Engineer: The site on our target, a four-helix bundle protein from the Microgenomates group, includes its only tryptophan. The binder is an antibody Fv, with heavy (HC) and light (LC) chains each numbered sequentially.

Target: MISTKQRLEDRLPILLRSVVRLCKKYQTELIAKRIIPQLVASIGSIGANYQEATAAMSKKDFVKCLKIARKEARESIIWLEGMDELSDGADKQIPEITQEVKEVSYILTSIISKTES

Starting binder: VH: EVQLQESGPSLVKPSQTLSLTCSVTGDSRRARIWSWIRKFPGNKLEYMGYIFPNGFAVYHPSLKSRISITRDTSKNQHYLQLSSVTTEDTATYYCANGSLKYWGEGTLVTVSA VL: DIVLTQSPATLSVTPGDSVSLSCRASQSVSKYLHWYQQKSHESPRLLIKYASQSLSGIPSRFSGSGSGTDFTLSINSVETEDFGMYFCQQRKSETLTFGGGTKLEIK

Modelled complex:
Amino acid sequence: MISTKQRLEDRLPILLRSVVRLCKKYQTELIAKRIIPQLVASIGSIGANYQEATAAMSKKDFVKCLKIARKEARESIIWLEGMDELSDGADKQIPEITQEVKEVSYILTSIISKTES
Amino acid sequence: EVQLQESGPSLVKPSQTLSLTCSVTGDSRRARIWSWIRKFPGNKLEYMGYIFPNGFAVYHPSLKSRISITRDTSKNQHYLQLSSVTTEDTATYYCANGSLKYWGEGTLVTVSA
Amino acid sequence: DIVLTQSPATLSVTPGDSVSLSCRASQSVSKYLHWYQQKSHESPRLLIKYASQSLSGIPSRFSGSGSGTDFTLSINSVETEDFGMYFCQQRKSETLTFGGGTKLEIK
């Protein structure tokens, strides 16, 4: 079984690619054009902060980086729900990606909790 | 079955600020991006702008110097402010969701000396 | 801004007639065009999205066609409840715009 850290390291680039493909479908839609930069930035920041955590020099810095990654995961859900509203729930890729981000957030919460205990 | 309802004064004097409230009730899962639209005498519709749940707002460029859209998530309300109004701002004002599928009932605002 | 020109401005018909309402864009909007109905003292109601996509709860007598610059809303066998204003709306440009409307009225 792959460890939670190894699974996230592999999952986060895949998640980012899925989000980029989703965004391409909507790139000419008015409000979606405003969502896309925010969504891509927040999804990319999950991975960036997770990588920073794996290189952290202290337990405190490790947890801080993971908390920032979790904050970015939560923000990206706002943008994904906006895309779902614009499609009026017709694009099933959106709830699938949203669920993956929620699972990432749950995994990060678990790591933080175990590390702080 | 989301419901949107505009409220505010029906009469505003020139040079004052028009202030309206939109209240959102019911199932709001697909009404979290909140738009403002107005309909002028003569049936011309104008999209004014919108706001995201986190407070990020986007405005029509022609209104950007006078418009503010804000929100209060604890009350499930959002607000339109339009400053320095003239008689040309007399219209029926609507709130709607981001896709413009769900609309409020509209409220007529008259700008008159 | 993309200008949407609707014609005719007024269309007088008898219930049971079939009609077509035109919307022409000043530049291509691809399929990013919606149709709305607004009856007296009511808010706008979305009828057709993305030029031709139907919505649940909208009578099947309403249909849309076209792409680019020329779009049509068709009403097959007009009913008395259909009288009112019809607006097209484009969602392609940064400045979302509406047409001037067509009034559908009883002859």
């Amino acid at each position: 079984m792959i460890s939670t850290k190894q699974r996230l390291e592999d999952r986060l680039p895949i998640l980012l690619r899925s989000v980029v493909r989703l965004c391409k479908k909507y790139q000419t839609e008015l409000i979606a054009k405003r969502i896309i930069p925010q969504l891509v930035a927040s999804i990319g920041s999950i991975g960036a902060n997770y990588q920073e955590a794996t290189a952290a020099m202290s337990k405190k810095d490790f947890v801080k980086c993971l908390k920032i990654a979790r904050k970015e995961a939560r923000e990206s859900i706002i943008w994904l729900e906006g895309m779902d509203e614009l499609s009026d729930g017709a694009d099933k890729q959106i709830p699938e990606i949203t669920q993956e981000v929620k699972e990432v957030s749950y995994i990060l919460t678990s790591i933080i909790s175990k590390t702080e205990s | 079955e989301v419901q949107l309802q505009e409220s505010g004064p029906s009469l505003v004097k020139p040079s004052q600020t028009l202030s309206l409230t939109c209240s959102v009730t019911g199932d709001s899962r697909r009404a979290r991006i909140w738009s403002w639209i107005r309909k002028f005498p003569g049936n011309k519709l104008e999209y004014m702008g919108y706001i995201f749940p986190n407070g990020f707002a986007v405005y029509h460029p022609s209104l950007k110097s006078r418009i503010s859209i804000t929100r209060d998530t604890s009350k499930n309300q959002h607000y339109l402010q339009l400053s320095s109004v003239t008689t040309e701002d007399t219209a029926t004002y609507y709130c709607a969701n981001g896709s413009l599928k769900y609309w409020g009932e509209g409220t007529l605002v008259t700008v008159s000396a | 801004d993309i200008v949407l020109t609707q014609s005719p401005a007024t269309l007088s018909v008898t219930p049971g007639d079939s009609v077509s309402l035109s919307c022409r864009a000043s530049q291509s909007v691809s399929k990013y065009l919606h149709w709305y109905q607004q009856k007296s003292h009511e808010s706008p109601r979305l009828l057709i999205k993305y030029a031709s996509q139907s919505l649940s709860g909208i009578p099947s007598r309403f249909s849309g066609s076209g792409s680019g610059t020329d779009f049509t809303l068709s009403i097959n066998s007009v009913e008395t409840e259909d009288f009112g204003m019809y607006f097209c709306q484009q969602r392609k440009s940064e400045t979302l715009t509406f047409g001037g409307g067509t009034k559908l009225e009883i002859k």

Analyst: Every structure and binding effect here is computed, not measured. Target W79, I31 and I35 form a hydrophobic patch against HC F52. Nearby, target E85 hydrogen-bonds to the backbone of HC R32, I33 and G98. Charged residues ring the site, including target E29, R34, E81, D84 and D88.

Engineer: What does HC I33Y+N97R+G98W do?

Analyst: It underperforms the starting design in silico by a wide margin. HC R97 forms a salt bridge with target E85, but the backbone hydrogen bonds from HC positions 33 and 98 to that glutamate disappear. The larger side chains may crowd it out of place.

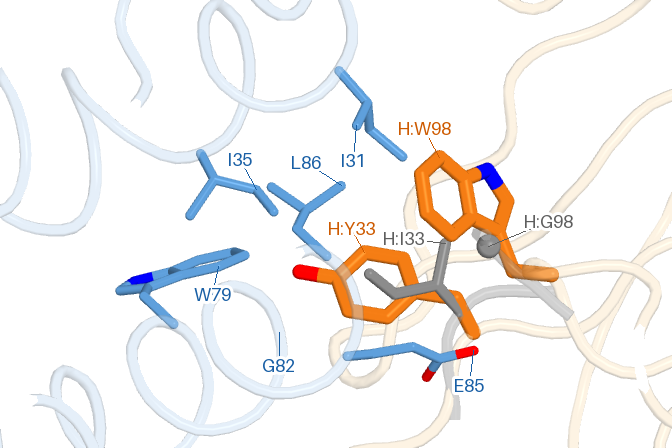
HC I33Y and G98W near target I31, G82 and E85, with old side chains gray, new ones orange and target residues blue. Each close-up shows one of several predicted models, with close polar atoms joined by dashes; only those that persist from model to model count as bonds in the text.

Engineer: And HC R30Y+A31H+I33K?

Analyst: Predicted binding is far worse, and the model cannot place this mutant reliably. In the starting design, HC R30 pairs with target D84, and HC I33 rests against target I31, G82 and E85. Burying a lysine there could be costly, but that is a guess.

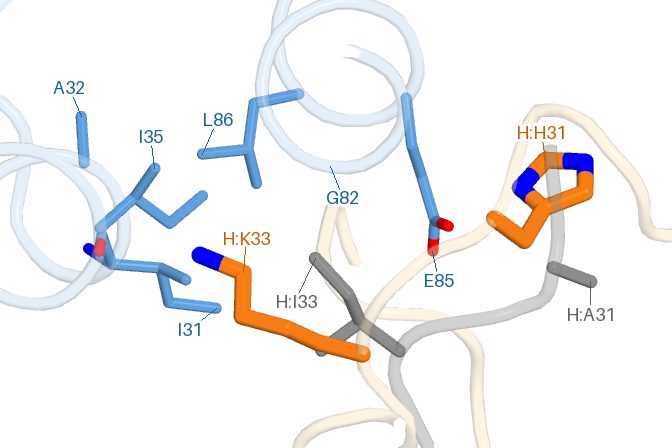
HC I33K and A31H, laid onto the earlier design's pose, near target I31, G82 and E85.

Engineer: How does HC S99N with LC K92G+L96I compare?

Analyst: It is predicted to boost binding and becomes the running best. HC S99 only grazes the target, whereas asparagine hydrogen-bonds to the backbone of target E85 and lies against L86. LC I96 keeps the contact with target L30, and LC position 92 gives up only marginal contacts. The asparagine may offset the salt bridges LC E94 loses, though no replacement is tested alone.

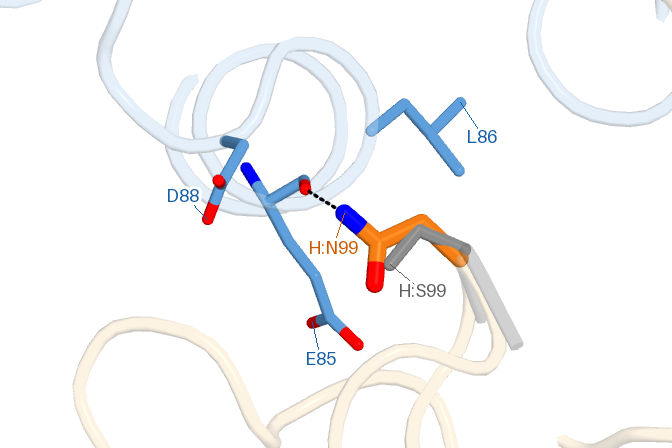
HC S99N beside target E85, L86 and D88.

Engineer: What about HC V58D+N99S, which restores that serine?

Analyst: This mutant outperforms the running best in silico and takes its place. HC V58 merely touches target R34, while aspartate forms a salt bridge with it. HC F56 also settles against target I35 and W79. These gains plausibly outweigh the hydrogen bond lost at HC position 99.

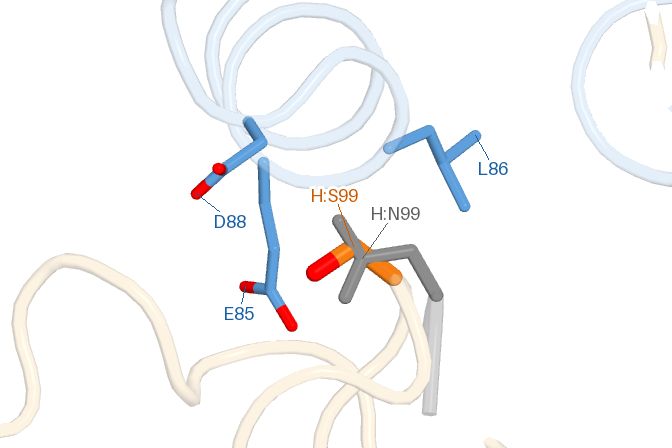
HC N99S beside target E85, L86 and D88.

Engineer: What comes of HC A31P+F56Y with LC T95N?

Analyst: It is predicted to bind worse. HC Y56 hydrogen-bonds to target R34 but leaves I35 and W79. HC R32 loses its bonds to target E81 and E85, perhaps because the neighboring proline constrains the loop. LC position 95 stays peripheral.

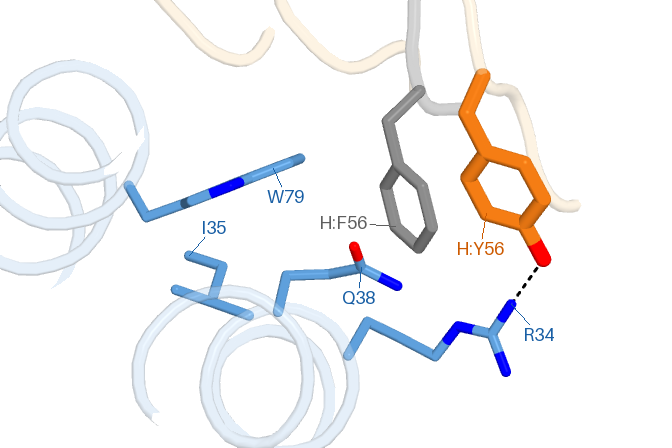
HC F56Y among target R34, I35, Q38 and W79.

Engineer: And HC Y50V+G98D?

Analyst: The pair is predicted to diminish binding sharply. HC V50 hardly reaches target I31, which the tyrosine covers. HC D98 puts a negative charge beside target E85, where repulsion is likely, and the backbone bonds from HC positions 33 and 98 are lost.

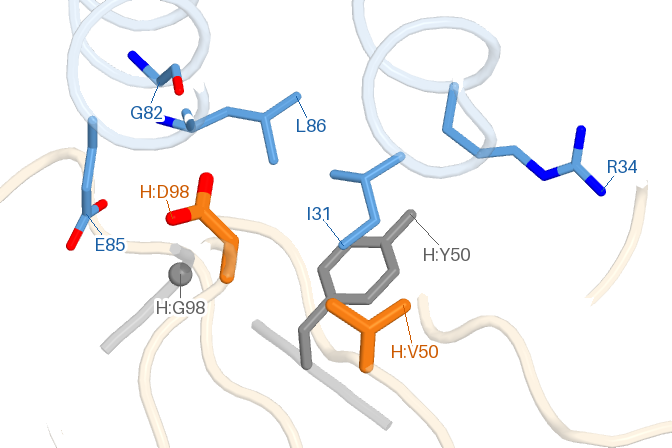
HC G98D and Y50V near target I31, E85 and L86.

Engineer: What happens with HC G98I and LC R91Y?

Analyst: The mutant underperforms in silico. LC Y91 keeps the backbone bond to target L30 and adds contact with I31. HC I98 touches target I31, E85 and L86, but lacks glycine's backbone bond to E85. Even uncharged bulk seems to disturb that arrangement.

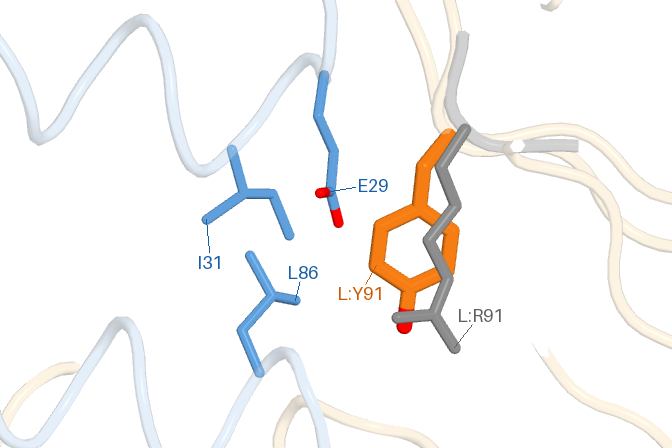
LC R91Y near target E29, I31 and L86.

Engineer: Where does HC R30Y+F56I with LC R91N land?

Analyst: It is about level in silico, so the running best stays. HC Y30 trades the salt bridge with target D84 for contact with D84 and G89. HC I56 keeps target W79 but loses I35, while LC N91 adds a hydrogen bond to target E29. With R30Y tolerated here, its earlier partners, HC A31H and I33K, look more suspect.

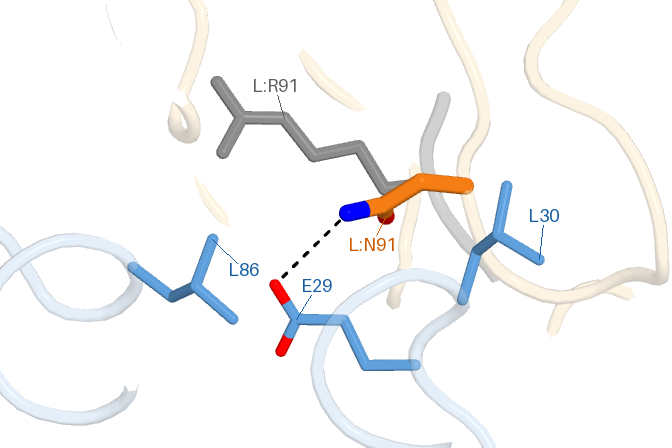
LC R91N near target E29, L30 and L86.

Engineer: How does HC N97R+S99Q fare?

Analyst: Binding is predicted to be much worse. HC R97, replacing a marginal contact, again pairs with target E85, and HC Q99 adds a bond to the backbone of target L86. However, HC R30 loses target D84, and HC R32 loses target E81 and its backbone bond to E85. The new contacts appear to come at the expense of that loop.

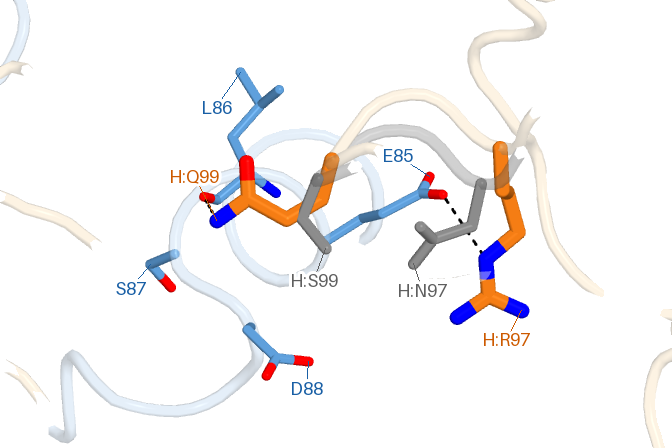
HC S99Q and N97R near target E85, L86, S87 and D88.

Engineer: And HC I33W+Y50H with LC E94R?

Analyst: It underperforms heavily in silico. HC W33 covers more of the hydrophobic patch and keeps its backbone bond, but HC R30 and R32 lose the same bonds as in the previous mutant. HC H50 scarcely touches target I31, and reversing the charge at LC position 94 removes a salt bridge with target K33. Any of these could contribute.

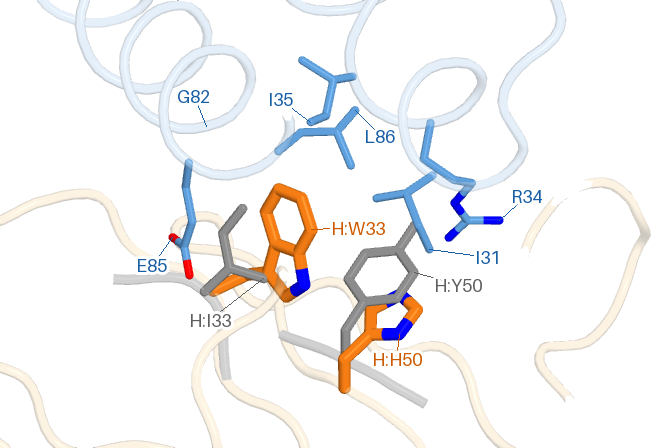
HC I33W and Y50H near target I31, I35, G82 and E85.

Engineer: What does HC D58N with LC Y32W give?

Analyst: Predicted binding is essentially unchanged, and the running best stands. HC N58 turns the salt bridge with target R34 into a hydrogen bond. LC W32 gives up a bond to the backbone of target K25, but spreads over Y26, T28 and E29 and hydrogen-bonds to T28. The effects may cancel, or both may be small.

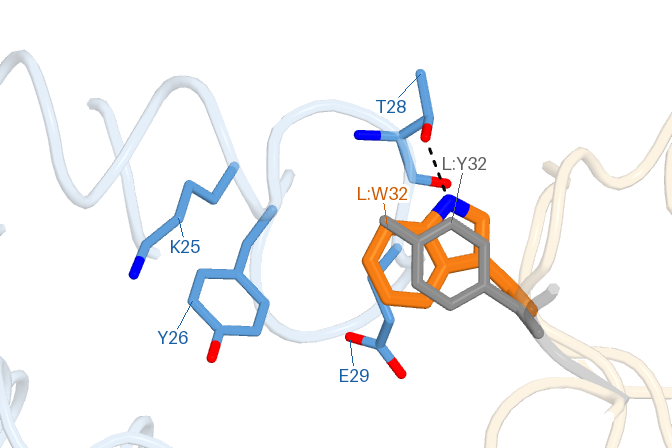
LC Y32W beside target K25, Y26, T28 and E29.

Engineer: What about HC A31I+S99N?

Analyst: It is predicted to bind better and becomes the running best. HC N99 regains the bond to the backbone of target E85, now with HC D58 in place, and HC N97 also hydrogen-bonds to E85. HC I31, like the alanine, only brushes the target. The contacts point toward the asparagine, although an indirect effect of the isoleucine remains possible.

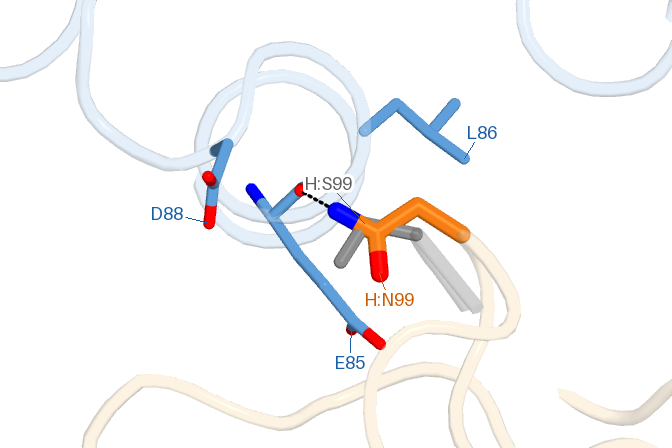
HC S99N next to target E85, L86 and D88.

Engineer: How about HC F52W with LC R91Y?

Analyst: That is predicted to diminish binding greatly. HC W52 keeps target I35 and W79 but loses I31, suggesting that the larger ring fits the patch less well. LC Y91 loses both the salt bridge with target E29 and the backbone bond to L30, bonding to the backbone of T28 instead. LC Y50 lets go of target E29 too.

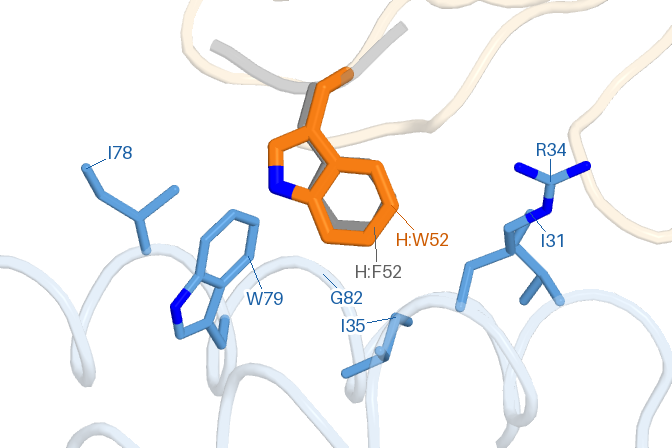
HC F52W among target I31, I35, I78 and W79.

Engineer: And HC N54F+G98V?

Analyst: This mutant underperforms badly in silico. HC F54 keeps target I78 and W79 and adds E75. HC V98, like the other replacements of that glycine, loses the backbone bond to target E85. HC R32 also releases target E81 and E85, and new salt bridges from HC R29 apparently fail to compensate.

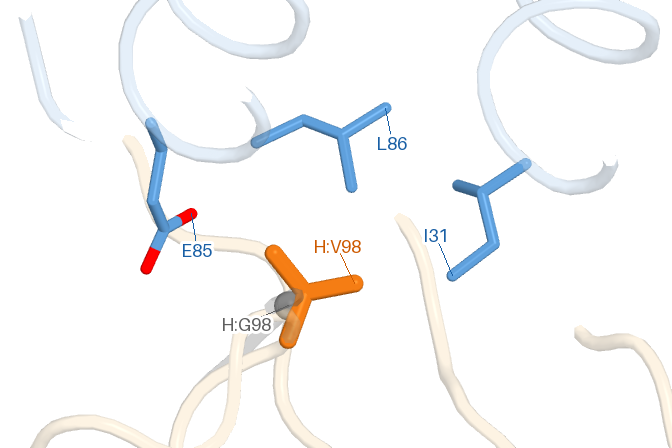
HC G98V near target I31, E85 and L86.

Engineer: What follows from HC P53S+N99S?

Analyst: It is predicted to bind far worse. HC S53 largely loses proline's contact with target I78, and HC S99 drops the bond to the backbone of target E85. These modest changes do not fully explain so large a fall. Since an earlier running best carries HC S99, I suspect the proline helps shape its loop.

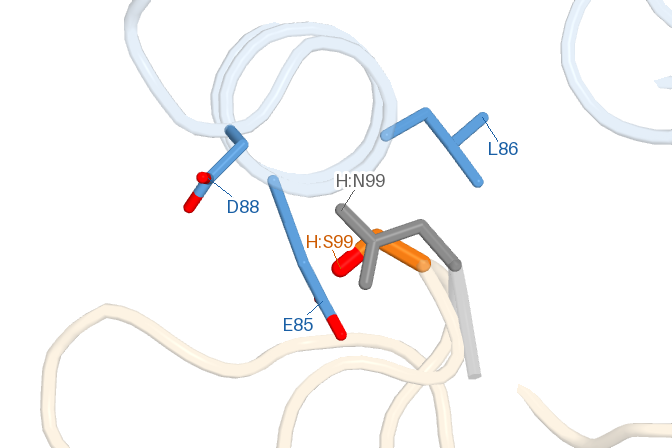
HC N99S next to target E85, L86 and D88.

Engineer: And HC Y50P+P53E with LC Y32R?

Analyst: It strongly underperforms in silico. HC P50 has no stable contact, giving up target I31. HC E53 still touches target I78, but puts a charge against a nonpolar side chain, and HC N54 loses that contact. LC R32 keeps the hydrogen bond to target T28, so the HC replacements seem the likelier cause.

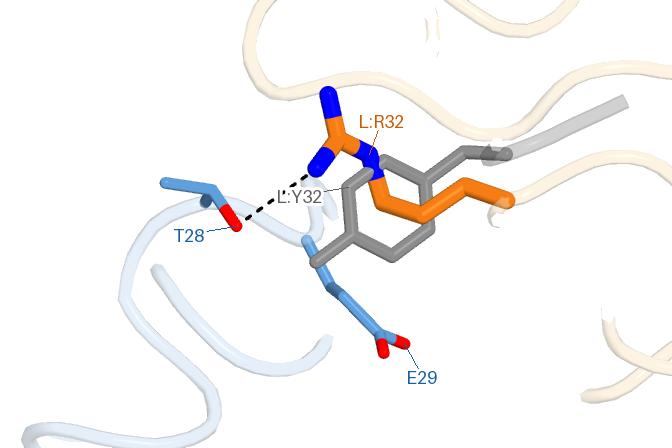
LC Y32R beside target T28 and E29.

Engineer: Which design comes out best overall?

Analyst: The one carrying HC A31I+V58D+S99N and LC K92G+L96I. It is predicted to bind far better than the starting design, and its interface is modelled with confidence.

Final binder: VH: EVQLQESGPSLVKPSQTLSLTCSVTGDSRRIRIWSWIRKFPGNKLEYMGYIFPNGFADYHPSLKSRISITRDTSKNQHYLQLSSVTTEDTATYYCANGNLKYWGEGTLVTVSA VL: DIVLTQSPATLSVTPGDSVSLSCRASQSVSKYLHWYQQKSHESPRLLIKYASQSLSGIPSRFSGSGSGTDFTLSINSVETEDFGMYFCQQRGSETITFGGGTKLEIK

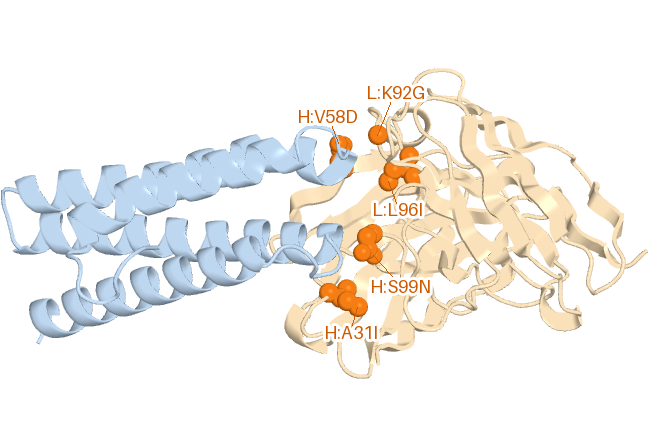
The whole final complex, with the target pale blue, the binder pale orange and side chains that differ from the start as orange spheres.

Engineer: So what does this target want from a binder?

Analyst: The predictions favor holding target E85 through backbone hydrogen bonds from HC R32, I33 and G98, supported by asparagines at HC positions 97 and 99. They favor covering target I31, I35, I78 and W79 with aromatic HC Y50, F52 and F56 and compact HC P53, while LC I96 meets target L30.

Around the rim, they favor complementary charges: HC D58 for target R34, HC R32 for target E81 and LC R91 for target E29. HC positions 30, 56 and 58 and LC positions 32 and 91 allow some variation in combination.

Because the replacements come in groups, individual blame is uncertain. Still, the predictions argue against any side chain at HC position 98, arginine at HC 97, aromatics or lysine at HC 33, tryptophan at HC 52, and giving up HC Y50 or P53. Extra contacts do not pay in these models when they displace the backbone bonds to target E85.